# A minibinder against ribosome maturation factor RimM

The starting design was a helical minibinder of 72 residues, modelled with three of its helices resting against bacterial ribosome maturation factor RimM. Every structure and binding outcome described here came from computational prediction, and none was measured.

Target sequence: MAKKQIGKIVNFFGLKGQLKVSVTSSSASERFKPGKTILIADATGQEKEYKITSLMIKNDRILAIGIEGYDDINQIQSFIGKEIYQNVRAPKGAYFYDDLIGMNVIDATGKDLGVVDHIEKMPACEYLVIGKTLYIPFLQEKFIASVDKKTKKITLTQLGTEATK

Starting binder sequence: SPLTLAEAKERAKKMKFGELLEIVRESKNKKILKEFEELQKSLLKDPEYKDNPYGIHMAKKEFLREKVVELQ

In silico complex, binder last:
Amino acid sequence: MAKKQIGKIVNFFGLKGQLKVSVTSSSASERFKPGKTILIADATGQEKEYKITSLMIKNDRILAIGIEGYDDINQIQSFIGKEIYQNVRAPKGAYFYDDLIGMNVIDATGKDLGVVDHIEKMPACEYLVIGKTLYIPFLQEKFIASVDKKTKKITLTQLGTEATK
Amino acid sequence: SPLTLAEAKERAKKMKFGELLEIVRESKNKKILKEFEELQKSLLKDPEYKDNPYGIHMAKKEFLREKVVELQ
Repeated sequence: MAKKQIGKIVNFFGLKGQLKVSVTSSSASERFKPGKTILIADATGQEKEYKITSLMIKNDRILAIGIEGYDDINQIQSFIGKEIYQNVRAPKGAYFYDDLIGMNVIDATGKDLGVVDHIEKMPACEYLVIGKTLYIPFLQEKFIASVDKKTKKITLTQLGTEATK
Repeated sequence: SPLTLAEAKERAKKMKFGELLEIVRESKNKKILKEFEELQKSLLKDPEYKDNPYGIHMAKKEFLREKVVELQ
């Protein structure tokens, strides 16, 4: 589970306790939907959960939200200036390592580097190991562009291709 | 005649990560292996490296390259 900053409270909005939020994340309309839970740190730095009850989109960078139990401007003054976080579940597409063994690895130029022999765990990251000596950090988006179970192909990013040198 | 320091460095510069790692592991040198583990732990805490996985990989590769030169 990873925590992600999704916005910052920049001011009040209206008289009924809504908060003006500067968005710092993509997909803001989904993340700030009524019923979603957000995290805001209190003065001690302890994060507390709050449930969104209303959403008004002002533009692509500014929202107004209501918070359950906070419908009076006097209740929300301490929120001004606070950052908003949300716990993000691990991305879908986590793979069983056994599924990766035997898949072909194609670099960014289209060159076939061979098949995955095994996955080696090391501090910082796991490695795809090809031919016992070729180590590729297995980190999606950074080093791995795609994993296709149907075709049994793993495609590297340019950075992943550079890591093979 | 044995390799000069410059020749050893040039040879190690051309090696891939896995080749370097194999030489270091096969050396069974406990001090070097412990130093490699400590480097990896320190990189995870270093503000310059902790969110830079390519930089971590290259720092590990450079460490292994240096140790291969020392072992050769």

The binder's helix 2 lay across the target's strands, with Phe17 against target Met122, Tyr127 and Tyr135, and Arg25 forming a salt bridge to target Glu120. Helix 3 met target Met122 and the adjoining Pro123–Ala124 loop. Helix 4 ran from that loop past target Tyr127 to a patch around Phe143 and Leu159. All mutations below were in the binder, and residues numbered 120 or higher belong to the target.

## The Phe143 patch and the Pro123–Ala124 loop

With p.Gln40Val and p.Tyr54Phe in place, the binder was predicted to outperform the starting design. Val40, in helix 3, touched target Ala124 as well as Pro123. In helix 4, Phe54 kept the tyrosine's contacts with target Phe143 and Leu159 and added Glu162 and Ala163. Removing the hydroxyl may have suited this largely nonpolar patch, though either mutation could have supplied the gain. Both were carried forward.

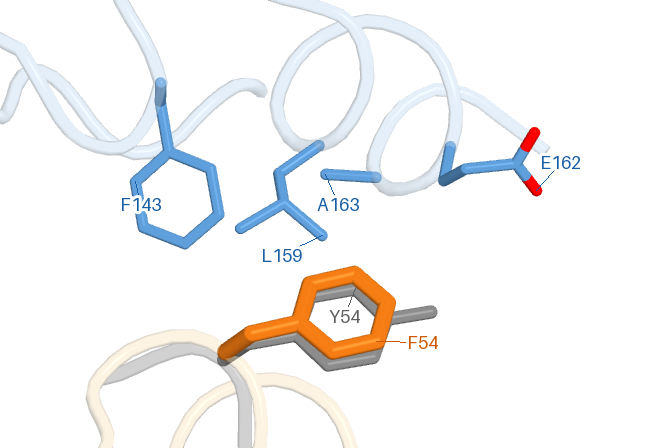
p.Tyr54Phe beside target Phe143, Leu159, Glu162 and Ala163, with the old side chain gray, the new one orange and target residues blue. Throughout, dashed lines are the polar contacts of just the one model drawn; the text counts only contacts that most of the models share.

The pairing of p.Arg25Lys and p.Val40Ala left the predicted interaction about as strong as in the best design so far. Lys25 preserved the salt bridge to target Glu120 and added a hydrogen bond to Tyr135, while the smaller Ala40 kept Pro123 but lost Ala124. The changes may have been harmless individually or may have offset each other. Neither was kept.

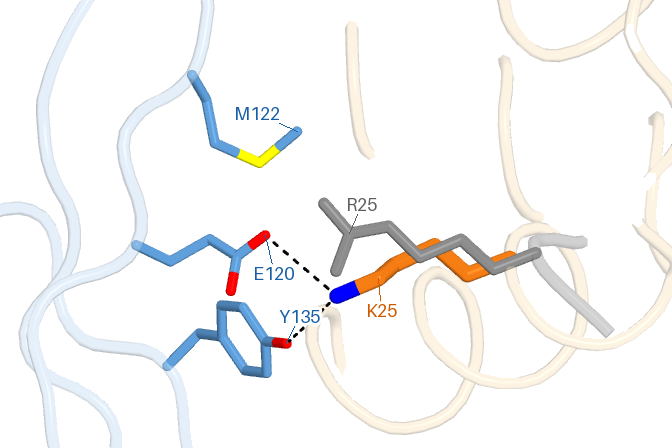
p.Arg25Lys with target Glu120, Met122 and Tyr135.

The variant carrying p.Val40Gln and p.Lys60Met showed improved predicted binding and became the best design so far. The restored Gln40 packed against target Pro123 and Ala124 and hydrogen-bonded to the Ala124 backbone. In helix 4, Lys60 had made hydrogen bonds to target Tyr127 and the Pro123 backbone, whereas Met60 lay against Ala124 and Tyr127. A flexible, uncharged chain plausibly fitted there without the cost of burying a charge, although Gln40 may have shared the credit.

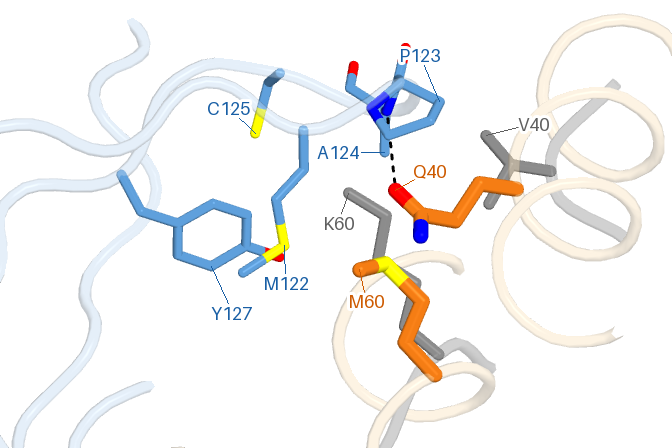
p.Lys60Met and p.Val40Gln with target Met122, Pro123, Ala124, Cys125 and Tyr127.

For p.Leu44Phe with p.Phe54Leu, the prediction was a steep decline from the best design so far. Phe44, in helix 3, still met target Ala124, and Leu54 reached the same residues as the ring it replaced. Elsewhere, binder Pro53 lost target Leu139 and Met60 lost Ala124. Crowding at the loop or poorer filling of the Phe143 patch was possible, but the contacts hardly explained so large a fall. Both mutations were discarded.

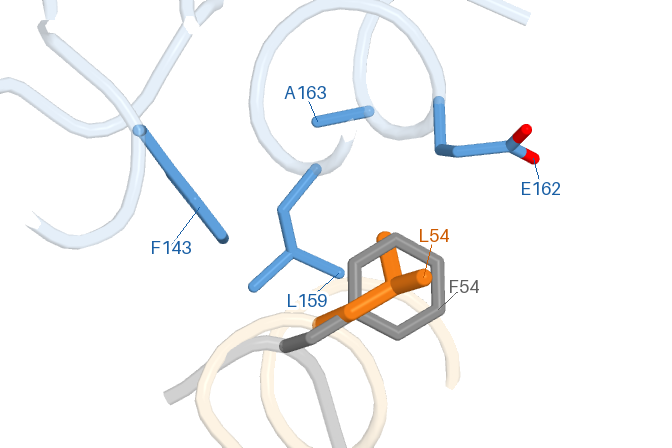
p.Phe54Leu with target Phe143, Leu159, Glu162 and Ala163.

## Around Tyr127 and Ala124

With p.Phe17Tyr and p.Met60Leu, the modelled complex seemed far more loosely bound, and neither was retained. Tyr17 sat against target Tyr127 and Tyr135 just as phenylalanine had. Leu60, however, only grazed Ala124 and Tyr127, and binder His57 lost its hydrogen bond and packing with Tyr127. Branched leucine may have lacked methionine's reach, though a penalty from the new hydroxyl at position 17 could not be excluded.

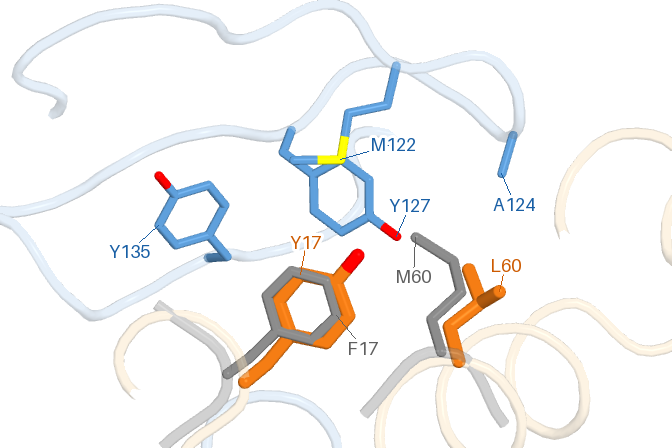
p.Phe17Tyr and p.Met60Leu with target Met122, Ala124, Tyr127 and Tyr135.

After p.Lys41Leu and p.Met60Phe, predicted affinity was much lower, so both were dropped. Leu41 packed against target Pro123, which the lysine had scarcely reached, while binder Glu37 lost its own contact there. Phe60 retained Ala124 but not Tyr127. Taken with the leucine design, this suggested that position 60 depended on shape and flexibility as well as hydrophobicity.

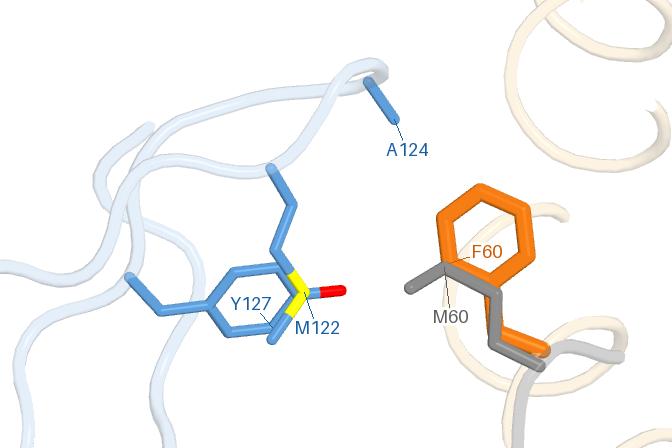
p.Met60Phe with target Met122, Ala124 and Tyr127.

## The Glu120 strand and the binder's helices 2 and 3

With p.Glu19Thr and p.Arg25Tyr in place, the binder was expected to underperform the best design so far. Thr19 largely lost the glutamate's packing on target Thr133, and Tyr25 replaced the salt bridge to Glu120 with a hydrogen bond. Since the earlier lysine design had held level, a positive charge seemed useful opposite this acidic residue, though the loss at Thr133 may also have mattered. Neither mutation was kept.

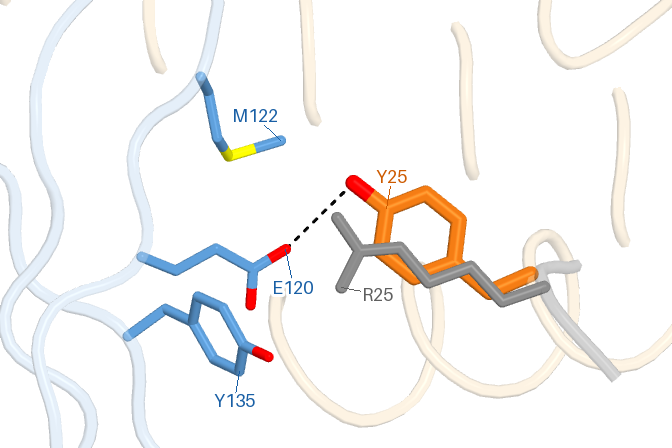
p.Arg25Tyr with target Glu120, Met122 and Tyr135.

Together, p.Lys16Thr and p.Gln40Ile greatly weakened the predicted interaction and were set aside. In the loop before helix 2, Lys16 had only brushed target Thr164, whereas Thr16 packed against Lys165. Ile40 still covered Pro123 and Ala124 but could not make glutamine's hydrogen bond, and binder Met60 lost both Ala124 and Tyr127. Valine and alanine had lacked that bond in designs that fared reasonably, so disturbed packing around Met60 was perhaps the likelier cause.

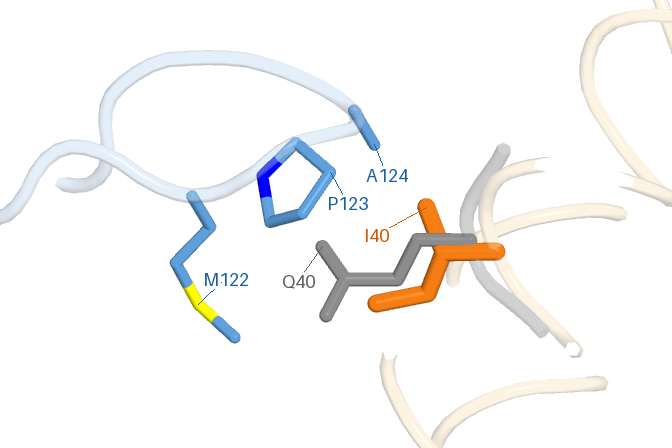
p.Gln40Ile with target Met122, Pro123 and Ala124.

## The Tyr135 face and its surroundings

The variant with p.Leu21Pro and p.Phe54Tyr showed sharply reduced predicted binding and was not pursued. Pro21 added target Met122 to leucine's contact with Tyr135, but proline lacks a backbone amide hydrogen and may have strained helix 2. Returning to Tyr54 cost the contact with target Glu162. That fitted a preference for phenylalanine, without showing which mutation drove the decline.

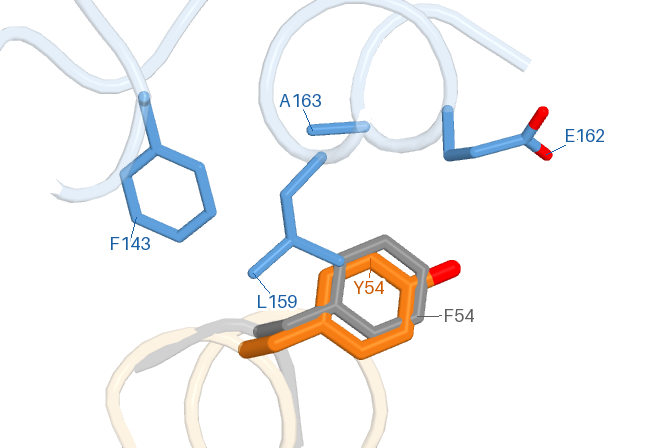
p.Phe54Tyr with target Phe143, Leu159, Glu162 and Ala163.

For p.Lys16Asn with p.Leu21Val, the prediction was an improvement over the best design so far, and both were carried forward. Asn16 packed against target Lys165, and removing a positive charge near that lysine may have helped. Val21 touched both Met122 and Tyr135, while binder Glu22 gained packing and a hydrogen bond with Tyr135. The compact valine perhaps let helix 2 settle more snugly. The gain came even though binder His57 lost target Tyr127 and Pro137.

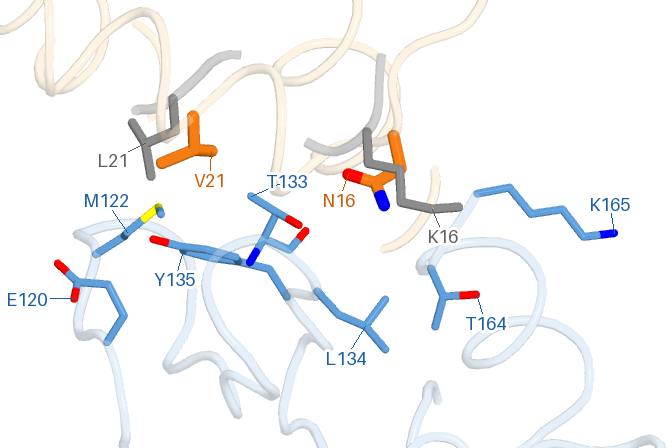
p.Lys16Asn and p.Leu21Val with target Glu120, Met122, Thr133, Leu134, Tyr135, Thr164 and Lys165.

With p.Phe17Asp and p.Gln40His, the modelled complex seemed much more loosely bound, and both were rejected. Asp17 gave up the ring's contact with target Tyr127, instead touching Leu134 and Tyr135 and hydrogen-bonding to the backbone at Thr133 and Tyr135. His40 kept Ala124 but lost Pro123 and the backbone hydrogen bond. In this shifted pose, the new polar contacts probably could not make up for the lost aromatic packing and weaker hold on the loop.

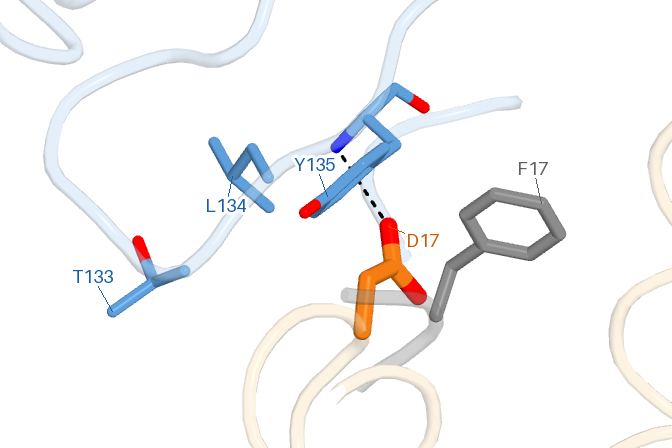
p.Phe17Asp with target Thr133, Leu134 and Tyr135, the old binder overlaid on the new pose.

After p.Glu22Asp and p.His57Tyr, predicted affinity was far lower, and neither was kept. Glu22 had hydrogen-bonded to target Tyr135, and His57 to the Ala163 backbone. The new complex could not be placed with confidence, so no contacts were available to explain the result. Aspartate may have been too short, or tyrosine too bulky, but both ideas remained conjecture.

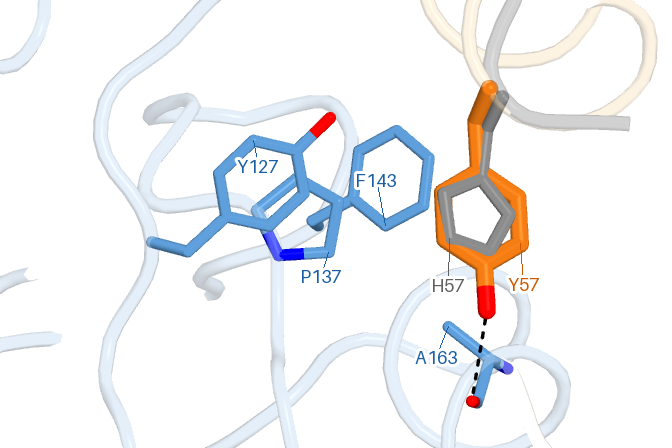
p.His57Tyr with target Tyr127, Pro137, Phe143 and Ala163.

With p.Asn16Ser and p.Val21Ile in place, the binder was predicted to fall short of the best design so far, which therefore stood. Ser16 still met target Lys165, and Ile21 still met Met122 and Tyr135. Binder His57 and Met60 even regained Tyr127. The contacts did not explain the decline, a reminder that a more extensive interface need not be a more favorable one.

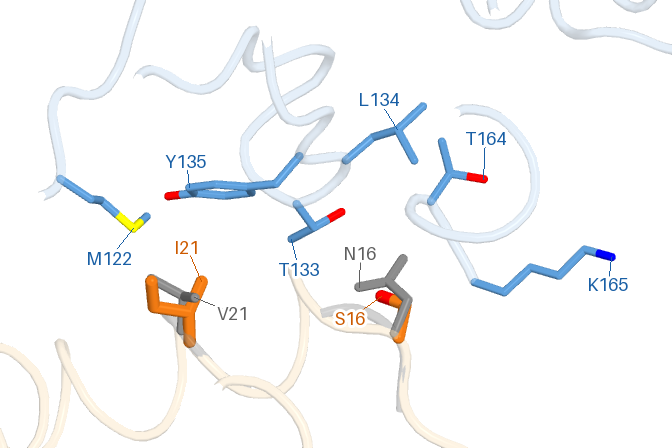
p.Asn16Ser and p.Val21Ile with target Met122, Thr133, Leu134, Tyr135, Thr164 and Lys165.

## The Phe143–Leu159 patch

The combination of p.Glu22Arg and p.Phe54Gln weakened the predicted interaction and was discarded. Arg22 abandoned target Tyr135 and only skimmed Lys132 and Thr133, bringing a positive charge near a lysine. Gln54 kept Leu159 but lost Phe143 and Glu162, as might be expected when a polar chain replaces a ring on a largely nonpolar surface. Either loss could have accounted for the result.

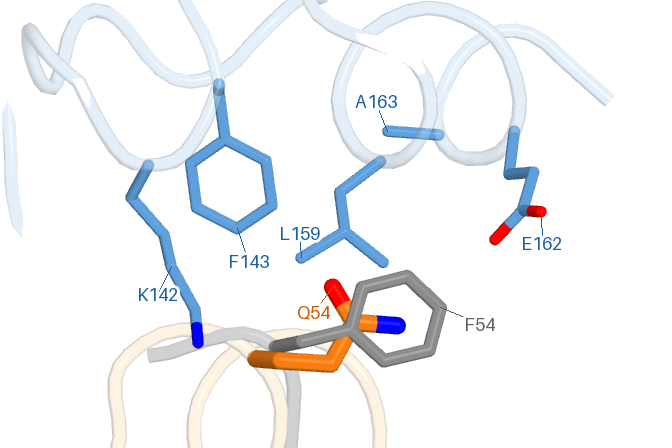
p.Phe54Gln with target Lys142, Phe143, Leu159, Glu162 and Ala163.

The variant bearing p.Glu37Ile and p.Phe54Leu showed reduced predicted binding and was not adopted. Ile37, in helix 3, made only marginal contact with target Pro123, where glutamate had packed. Leu54 scarcely reached Phe143 and Leu159 and lost Glu162. Both replacements were hydrophobic, but they apparently filled their sites less well.

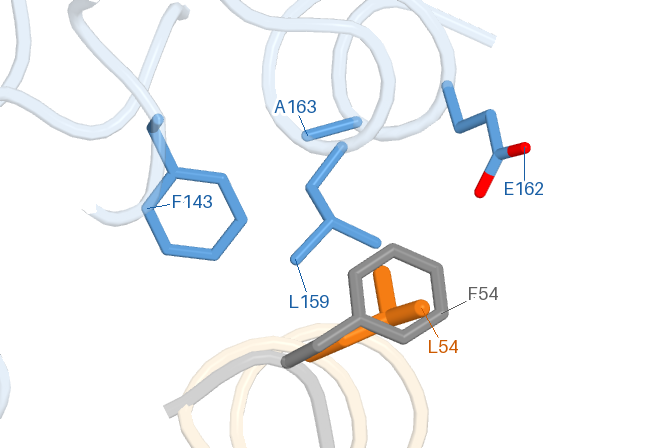
p.Phe54Leu with target Phe143, Leu159, Glu162 and Ala163.

For p.Asn16Gly with p.Phe54Leu, the prediction was a large decline from the best design so far, and both were dropped. Gly16 all but lost target Lys165 and may have made the binder's loop more mobile. Leu54 held Phe143 but not Leu159 or Glu162. Leucine at this position had accompanied a decline with each partner mutation, which pointed toward a need for the broader aromatic ring.

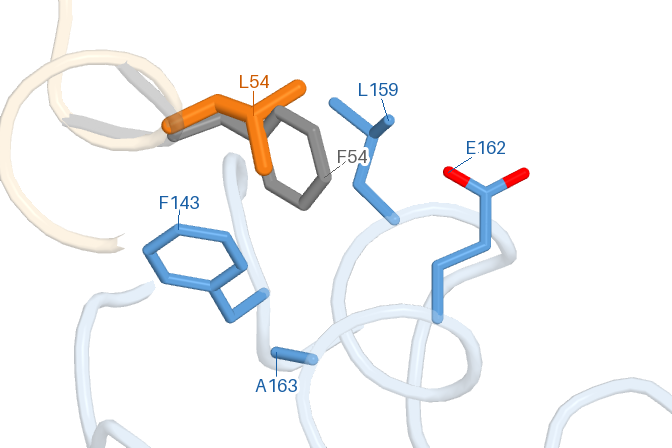
p.Phe54Leu against target Phe143, Leu159, Glu162 and Ala163.

## The whole interface

The best design overall was the one that introduced Asn16 and Val21. It differed from the start by p.Lys16Asn, p.Leu21Val, p.Tyr54Phe and p.Lys60Met, had a confidently modelled interface, and was predicted to bind far better.

Final binder sequence: SPLTLAEAKERAKKMNFGELVEIVRESKNKKILKEFEELQKSLLKDPEYKDNPFGIHMAMKEFLREKVVELQ

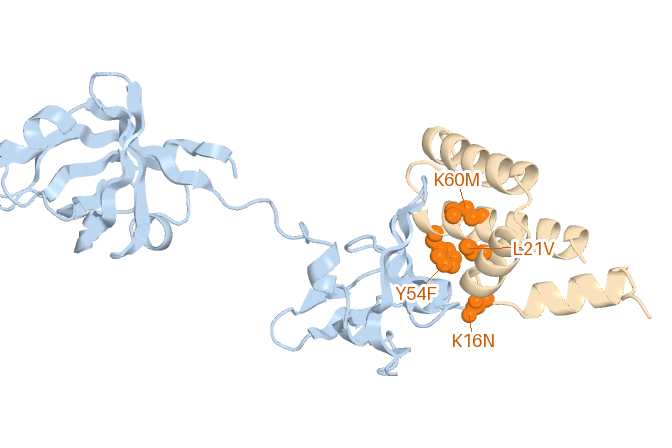
The final complex, with the target pale blue, the binder pale orange and side chains that differ from the start as orange spheres.

Because mutations came in pairs, the preferences at individual positions remained inferences. On helix 4, the predictions favored phenylalanine at 54 against target Phe143 and Leu159, flexible methionine at 60 beside Ala124, and keeping His57 at the Ala163 backbone. On helix 3, they favored Gln40, which both packed on and hydrogen-bonded to the Pro123–Ala124 loop, flanked by Glu37 and Leu44.

Along the target's strands, the predictions favored Phe17 against Tyr127 and Tyr135, compact valine at 21 against Met122 and Tyr135, Glu22 as a hydrogen-bond partner for Tyr135, and a positive side chain at 25 opposite Glu120. In the binder's nearby loop, they favored neutral Asn16 beside target Lys165.

They argued against smaller or more polar side chains at 54, branched or aromatic ones at 60, polar replacements at 17, proline within helix 2 and loss of the charge at 25. Across the interface, added hydrophobicity seemed worthwhile only where the side chain's shape matched the target's surface.